Antibody variants against the rat coronavirus 12.7 kDa non-structural protein

Target, the 12.7 kDa non-structural protein of rat coronavirus: MEIWHVSDARLRRTRDFGVTRLEDFCFQFNYIQPRVGYCRVPLKAWCSNQGKFAAQFTLKSCEKSGQEKVITSFTAYDKTVKKAVSKLVEEAVDFIIWRATYLERNV

Starting antibody Fv: VH: QVQLVQSGAEVKKPGASVKVSCKASGYSFTDIYFHWVRQAPGQGLEWMGRIYTTYGVTKYAPRLQDRVTMTRDTSTSTVYMELSSLRSEDTAVYYCARDHPIFSPEVAGMAYWGQGTTVTVSS VL: DVVMTQSPLSLPVTLGQPASISCKSSQSLLEWNGIINLNWFQQRPGQSPRRLIYKASNRSSGVPDRFSGSGSGTDFTLKISRVEAEDVGVYYCMQLGHYPDTFGQGTRLEIK

Computed backbone of the complex, before any changes:
């Protein structure tokens, strides 16, 4: 299964799937810049609930040691890559704000 | 003093939409979650979703995701909930609720509640 | 979805006596940093809900100290040390740690 990355599509100026909002939130909240990947869902795994395409990235933070820490991963499915990425971005941004509010804001 | 004042009661037909408002006063309107919760007659509380006021970022209950829209207007300190394609089972009291932000060292959800808005869906 | 199960669903209590309401979650609510995003709400007849307890054990401002919350993991308890007439109403637990946020089905407290 072939996986493509949004950053590569943007660099080659072939497609822009709209990850700027997620990049801005990761920067603002001190997460590692996201590397969003996407793929076509194989036909035999295709069902009415998943759509044609999947988008994925892993939210990471950088510890004081310089090591990356995996926080969580996100996956979204839709009929087009752009819609799958849009759904992914909405879910991830909500998580970032929710985590800041209910887990980190309690000092 | 925090106050959440909701719009008045509504009577709707099946298939229509309703938009309920919730005007906040007393505290800063930004950098906070508002939630919408509904309660059918004689039933328990059901969480409908949340909106973060600074960015307008929403998260909806999966059962309602295709029919609910939440928005805010920072200039009027008002949040809105719109529910479309109404059915009789949407008859309920709809509450807005907000977090306790600045005067509590421990921020946690739904510290303040509006008075509720009765929405009746009938033919 | 995390299912929140309250017991009992109906709780008749004699004035001045203690009351205890149980809430069980279908999965642990303990977060990696030790936080438990579980709240308790009271809804008096004809009124909006009022938050009593946040993060399992912290009393909200203005809530009498006869109310206390406890528990960890999946088992949580709301206690009222001496029930007063004004405590009549329905009590809900709620978790907001695991999307979608969910309430228990409610416990109706009444004076015998």
């Amino acid at each position: 299964m072939e996986i493509w990355h949004v950053s590569d599509a943007r660099l080659r100026r072939t497609r822009d799937f709209g990850v700027t909002r997620l990049e801005d939130f990761c920067f603002q909240f001190n997460y590692i810049q996201p590397r969003v990947g996407y793929c076509r869902v194989p036909l035999k795994a295709w069902c009415s609930n998943q759509g044609k395409f999947a988008a994925q990235f892993t939210l990471k933070s950088c510890e004081k040691s310089g090591q990356e820490k995996v926080i969580t991963s996100f996956t979204a499915y839709d009929k087009t890559v752009k819609k799958a990425v849009s759904k992914l971005v909405e879910e991830a941004v909500d998580f970032i704000i929710w985590r800041a509010t209910y887990l980190e804001r309690n000092v | 003093q925090v106050q959440l004042v909701q719009s008045g009661a509504e009577v709707k037909k099946p298939g229509a939409s309703v938009k309920v408002s919730c005007k906040a006063s007393g505290y800063s309107f930004t950098d906070i979650y508002f939630h919408w919760v509904r309660q059918a007659p004689g039933q328990g509380l059901e969480w409908m979703g949340r909106i973060y006021t600074t960015y307008g970022v929403t998260k909806y209950a999966p059962r309602l995701q295709d029919r609910v829209t939440m928005t805010r207007d920072t200039s009027t300190s008002t949040v809105y909930m719109e529910l479309s394609s109404l059915r009789s089972e949407d008859t309920a009291v709809y509450y807005c609720a907000r977090d306790h932000p600045i005067f509590s060292p421990e921020v946690a959800g739904m510290a303040y509640w509006g008075q509720g808005t009765t929405v009746t869906v009938s033919s | 979805d995390v299912v929140m199960t309250q017991s009992p669903l109906s709780l008749p209590v004699t004035l001045g006596q203690p009351a205890s309401i149980s809430c069980k979650s279908s999965q642990s609510l303990l977060e990696w940093n030790g936080i438990i995003n579980l709240n308790w709400f009271q809804q008096r007849p004809g009124q909006s809900p009022r938050r009593l307890i946040y993060k399992a054990s912290n009393r909200s401002s203005g809530v009498p100290d006869r109310f206390s919350g406890s528990g960890s993991g999946t088992d949580f308890t709301l206690k009222i040390s001496r029930v007063e007439a004004e405590d009549v109403g329905v009590y809900y637990c709620m978790q907001l740690g695991h999307y979608p946020d969910t309430f228990g089905q409610g416990t109706r407290l009444e004076i015998k």

The site was mostly helical. Heavy Tyr33 lay against target Ile97, Trp98, Thr101 and Tyr102, while heavy His35 and heavy Asp99 hydrogen-bonded to target Tyr102. Heavy Arg50 paired with target Asp94, and the light chain reached target Trp98, Arg99, Tyr102, Leu103 and Asn106.

Numbering runs sequentially along each chain. Antibody residues are always marked heavy or light, and all others belong to the target. Every structure and outcome here was computed, and no binding was measured.

The first trial, heavy F103D, increased predicted affinity and became the working design. Neither side chain at this CDR-H3 position held a steady target contact, but heavy Val107 gained packing against Thr101 and Tyr102 and a backbone hydrogen bond with Thr101. The benefit may have come indirectly, through the way the loop settled.

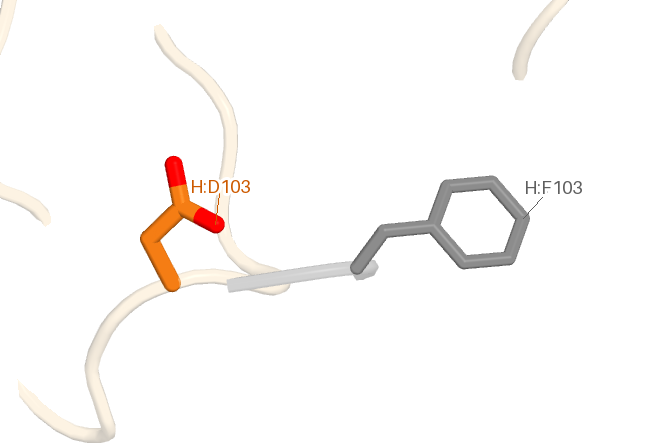
Heavy F103D, with the old binder laid onto the new pose, the old side chain gray and the new orange; target residues, blue in close-ups, are too distant to appear. Each close-up shows one of several predicted models, with close polar atoms joined by dashes; the text counts only contacts that most of the models share.

With light K55W, predicted binding was much weaker. The CDR-L2 lysine had hydrogen-bonded to the Tyr102 backbone, whereas tryptophan only grazed Arg105, and heavy Val107 lost its new contacts. A bulky neutral ring probably suited this spot less than a flexible, charged chain.

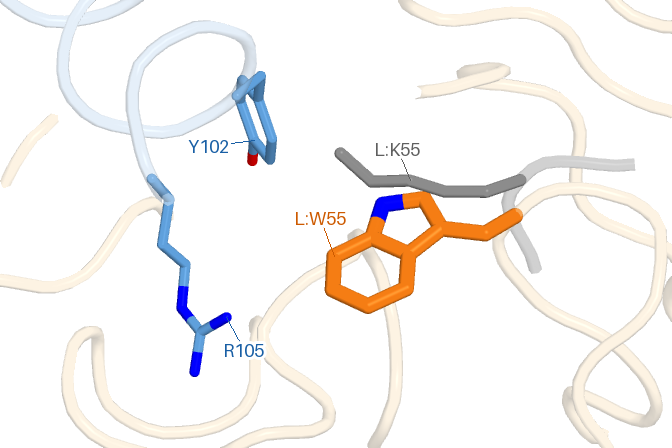
Light K55W with target Tyr102 and Arg105.

Heavy D99Y was computed to be strongly unfavorable. The CDR-H3 aspartate had both hydrogen-bonded to Tyr102 and packed against it. With tyrosine, the complex could not be placed reliably, so crowding by the larger ring is only a plausible explanation.

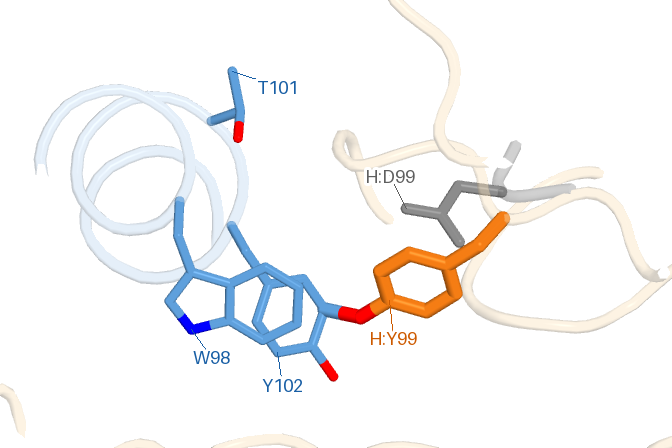
Heavy D99Y with target Trp98, Thr101 and Tyr102.

Predicted affinity decreased slightly with heavy V57L in CDR-H2. Valine had touched Val93, Asp94 and Ile97, and leucine kept all but Ile97. Nearby, heavy Tyr55 lost its contacts with Gln28 and Ile97, suggesting that leucine disturbed the local fit without adding a contact of its own.

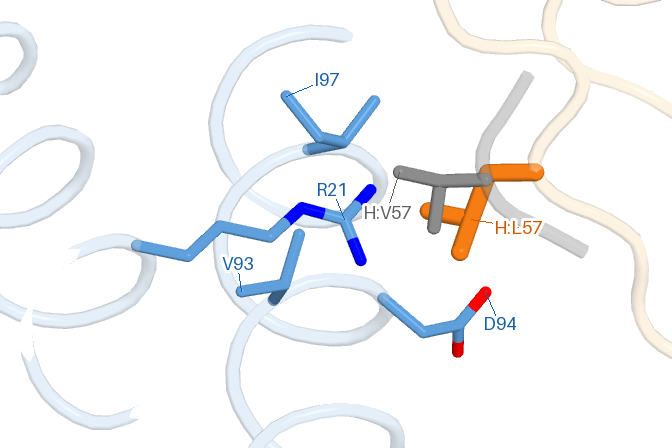
Heavy V57L with target Arg21, Val93, Asp94 and Ile97.

Heavy D99N made predicted binding far weaker. Where aspartate had bonded to Tyr102, asparagine gave no trustworthy arrangement to inspect. Since asparagine is nearly the same size, bulk cannot explain both replacements, and the shared loss of the carboxylate, a good acceptor for a tyrosine hydroxyl, is the likelier cause.

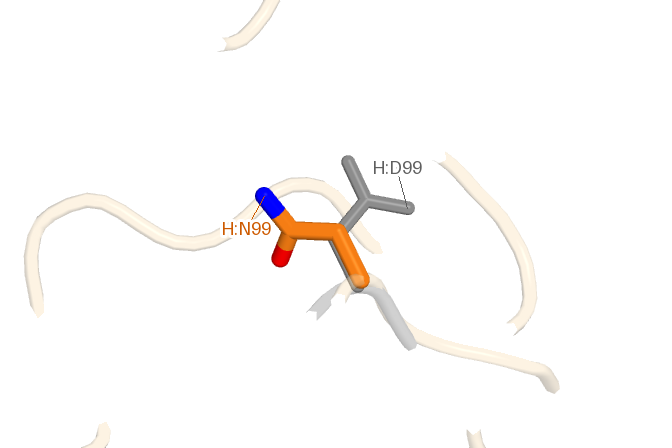
Heavy D99N, with the old binder laid onto the new pose and no target residue within drawing range.

In the next trial, heavy P105E decreased predicted affinity. The CDR-H3 proline had only brushed Arg105, while glutamate made a backbone hydrogen bond to Asn106. Other bonds were both gained and lost, leaving no clear explanation, though proline's rigidity may have helped shape the loop.

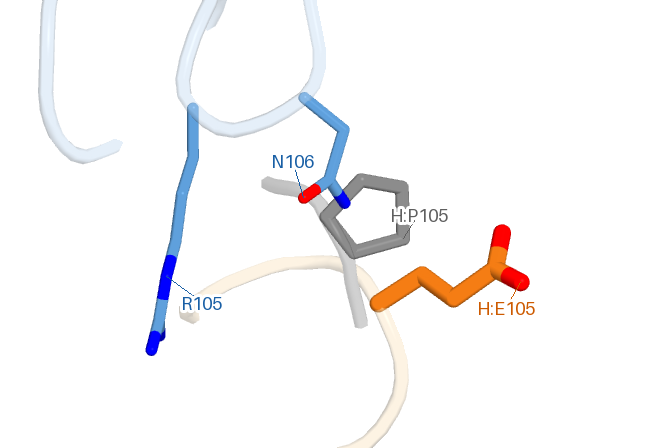
Heavy P105E with target Arg105 and Asn106.

Light W32E+N37L, both in CDR-L1, was computed to be favorable, and the pair joined the working design. Light Trp32 had rested on Arg99 and Glu104, and glutamate instead formed a salt bridge with Lys69. Light Asn37 had scarcely reached Trp98, Tyr102 and Leu103, whereas leucine packed against this hydrophobic patch. Both changes make chemical sense, but neither was tested alone, so the credit cannot be divided.

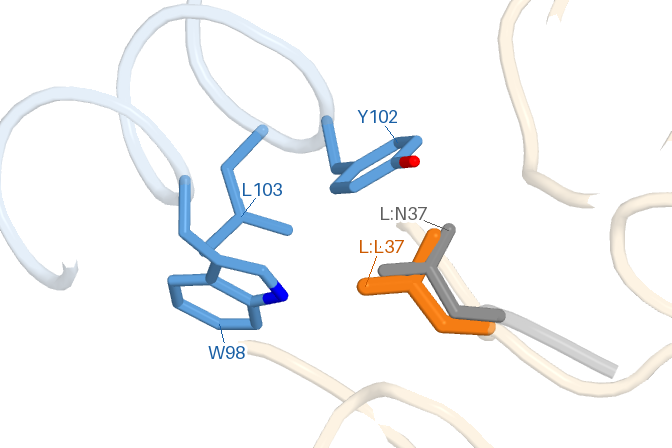
Light N37L with target Trp98, Tyr102 and Leu103.

Heavy G109I left predicted affinity about the same and was not kept. Isoleucine packed against Tyr102, which the CDR-H3 glycine had hardly met, but light Leu37 lost its packing on that ring. One contact may simply have replaced another.

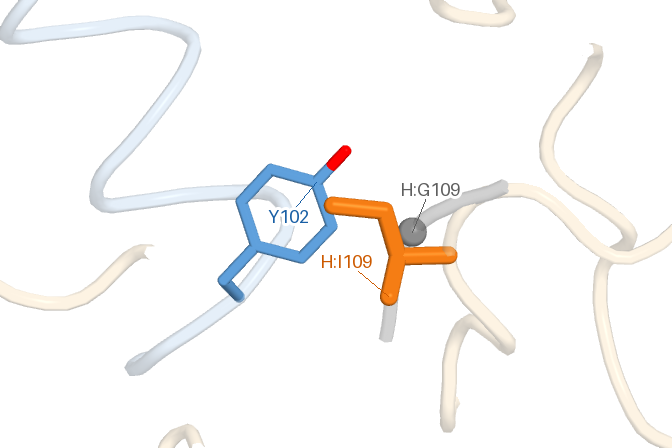
Heavy G109I with target Tyr102.

Heavy K59H, in CDR-H2, was computed to be roughly neutral and was set aside. Lysine had leaned on Asp94, and histidine kept that contact while adding a hydrogen bond. The new bond may only have offset the loss of lysine's positive charge beside an acidic residue.

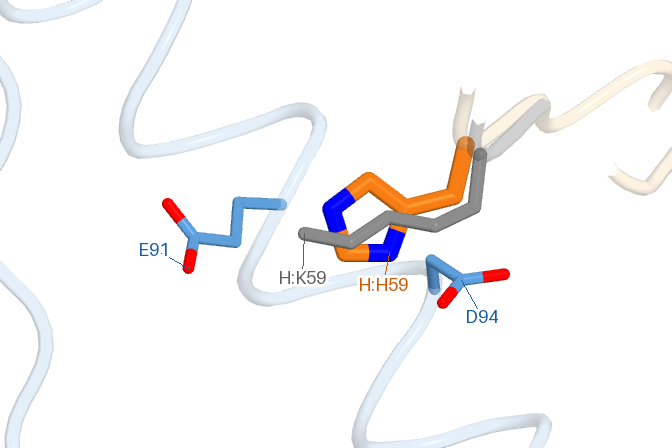
Heavy K59H with target Glu91 and Asp94.

Predicted binding hardly changed with heavy V57Y, so valine stayed. Tyrosine retained Val93 and Asp94 and gave up Ile97, but reached Glu90 and hydrogen-bonded to Arg21. These gains perhaps balanced the losses, which included the bond from heavy His35 to Tyr102.

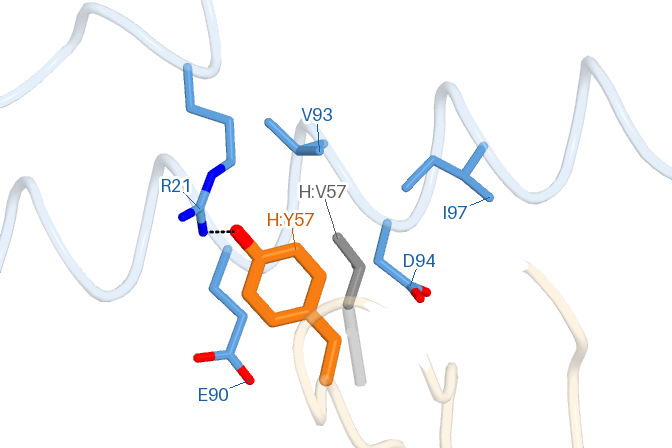
Heavy V57Y with target Arg21, Glu90, Val93, Asp94 and Ile97.

Heavy V57W sharply decreased predicted affinity. Tryptophan spread across Arg21, Phe25, Glu90, Val93 and Asp94, yet missed valine's contact with Ile97. Heavy Tyr33 lost its hydrogen bonds to Asp94, and heavy Tyr55 its bond to Gln28. The large ring probably displaced its neighbors without offering a compensating bond as tyrosine had.

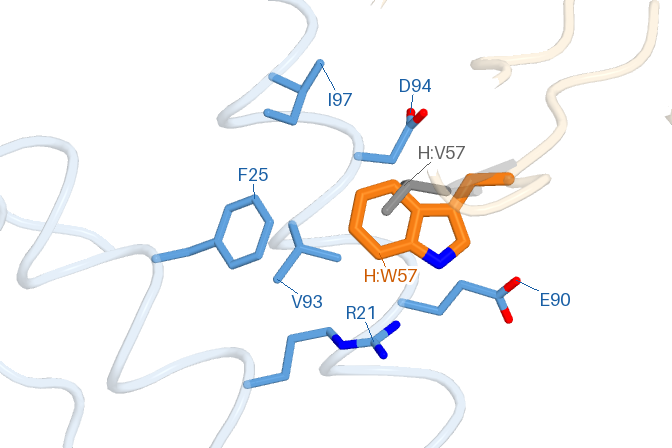
Heavy V57W with target Arg21, Phe25, Glu90, Val93, Asp94 and Ile97.

Light S60A had little effect on predicted binding and was not carried forward. Neither serine nor alanine at this CDR-L2 position engaged the target steadily. Some CDR-H3 contacts appeared, with no evident link to the edit.

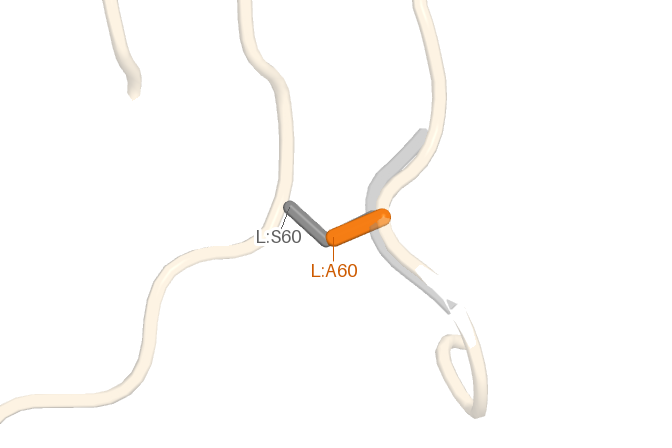
Light S60A, with no target residue near enough to draw.

Predicted binding became far weaker with heavy R50V. The CDR-H2 arginine had formed a salt bridge with Asp94 and lain against Trp98. The variant's placement was too uncertain to interpret, but a short, uncharged valine presumably could fill neither role.

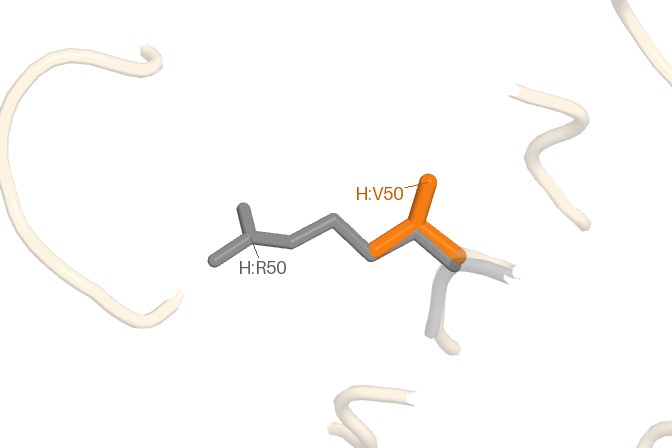
Heavy R50V, with the old binder laid onto the new pose and no target residue within drawing range.

Heavy K59R slightly increased predicted affinity and entered the working design. Lysine had only packed against Asp94, while arginine also formed a salt bridge with it and touched Glu91. Its longer reach and broad, charged tip probably suited this acidic stretch better than lysine or histidine did.

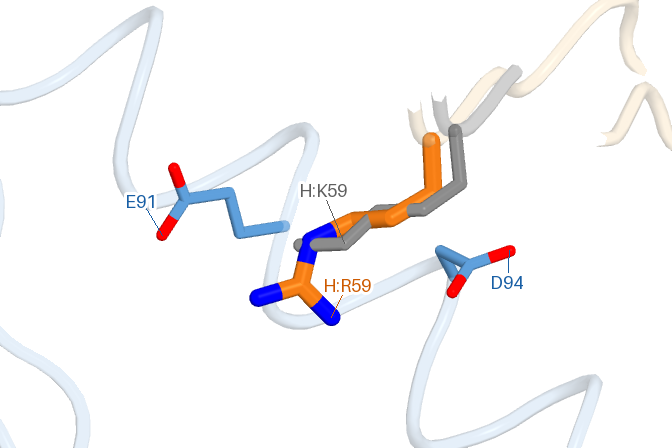
Heavy K59R with target Glu91 and Asp94.

Heavy Y33F, in CDR-H1, was computed to be about neutral and was not adopted. Removing the hydroxyl eliminated hydrogen bonds to Asp94 and the Trp98 backbone, but the ring still covered Ile97, Trp98, Thr101 and Tyr102. Aromatic packing therefore seemed to be this position's main contribution.

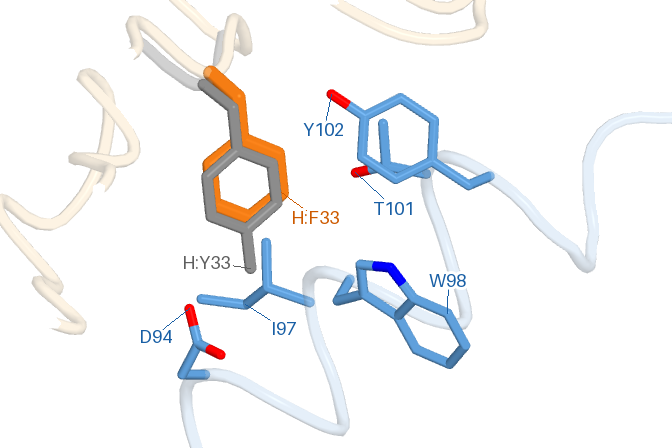
Heavy Y33F with target Asp94, Ile97, Trp98, Thr101 and Tyr102.

With light I35G, predicted affinity held roughly steady, and isoleucine was retained. Glycine gave up this CDR-L1 position's packing on Leu103, and light Leu37 lost that contact too. Light Glu32 gained a salt bridge with Arg99, which may have compensated.

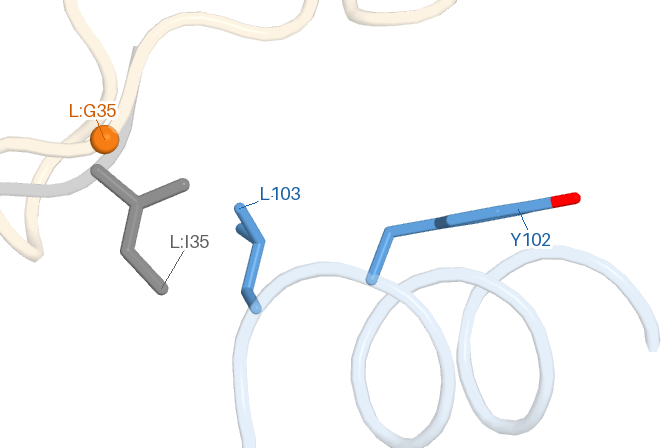
Light I35G with target Tyr102 and Leu103.

Heavy S104Q made no appreciable difference to predicted binding and was left out. Serine and glutamine both made a backbone hydrogen bond from CDR-H3 to Arg105, which probably explains why the side chain mattered little.

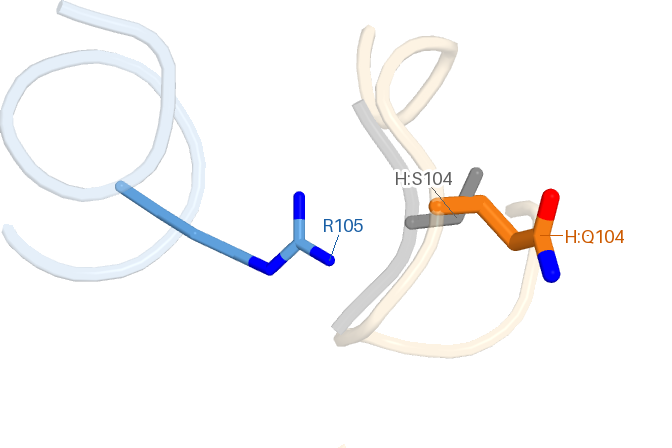
Heavy S104Q with target Arg105.

The best design overall combined heavy F103D+K59R with light W32E+N37L. Its predicted binding was much stronger than that of the starting design, although the modelled interface carried only moderate confidence.

Final sequence: VH: QVQLVQSGAEVKKPGASVKVSCKASGYSFTDIYFHWVRQAPGQGLEWMGRIYTTYGVTRYAPRLQDRVTMTRDTSTSTVYMELSSLRSEDTAVYYCARDHPIDSPEVAGMAYWGQGTTVTVSS VL: DVVMTQSPLSLPVTLGQPASISCKSSQSLLEENGIILLNWFQQRPGQSPRRLIYKASNRSSGVPDRFSGSGSGTDFTLKISRVEAEDVGVYYCMQLGHYPDTFGQGTRLEIK

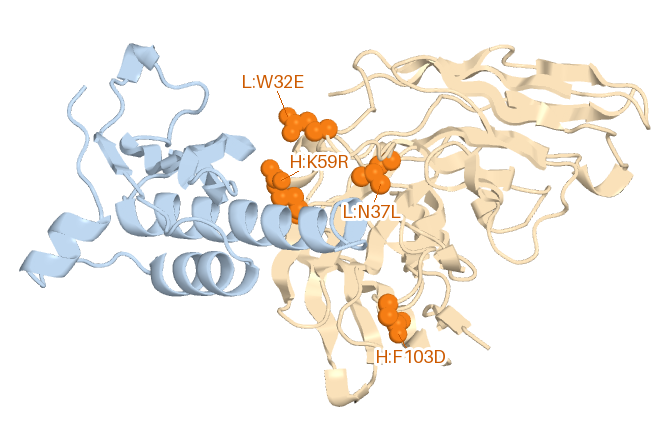
The whole final complex, with the target pale blue, the binder pale orange and the side chains changed by heavy F103D+K59R and light W32E+N37L as orange spheres.

The predictions favor a binder that covers the hydrophobic helix face around Ile97, Trp98 and Tyr102 while satisfying the polar groups beside it. The clearest preferences are heavy Asp99 facing Tyr102, where even asparagine was a poor substitute, and heavy Arg50 facing Asp94 and Trp98. Arginine at heavy position 59 adds a little near Glu91 and Asp94. An aromatic ring serves at heavy position 33, with or without its hydroxyl. Heavy position 57 suits compact valine and tolerates tyrosine, but leucine is slightly disfavored and tryptophan strongly so.

Around that core, the predictions favor light Glu32 and light Leu37 as a pair, facing Lys69 and the hydrophobic patch respectively. They also favor heavy Asp103 and heavy Pro105, perhaps for their effect on loop shape. They argue against removing the charges of heavy Asp99 or heavy Arg50, replacing light Lys55 with tryptophan, or adding bulk merely to touch more of the target.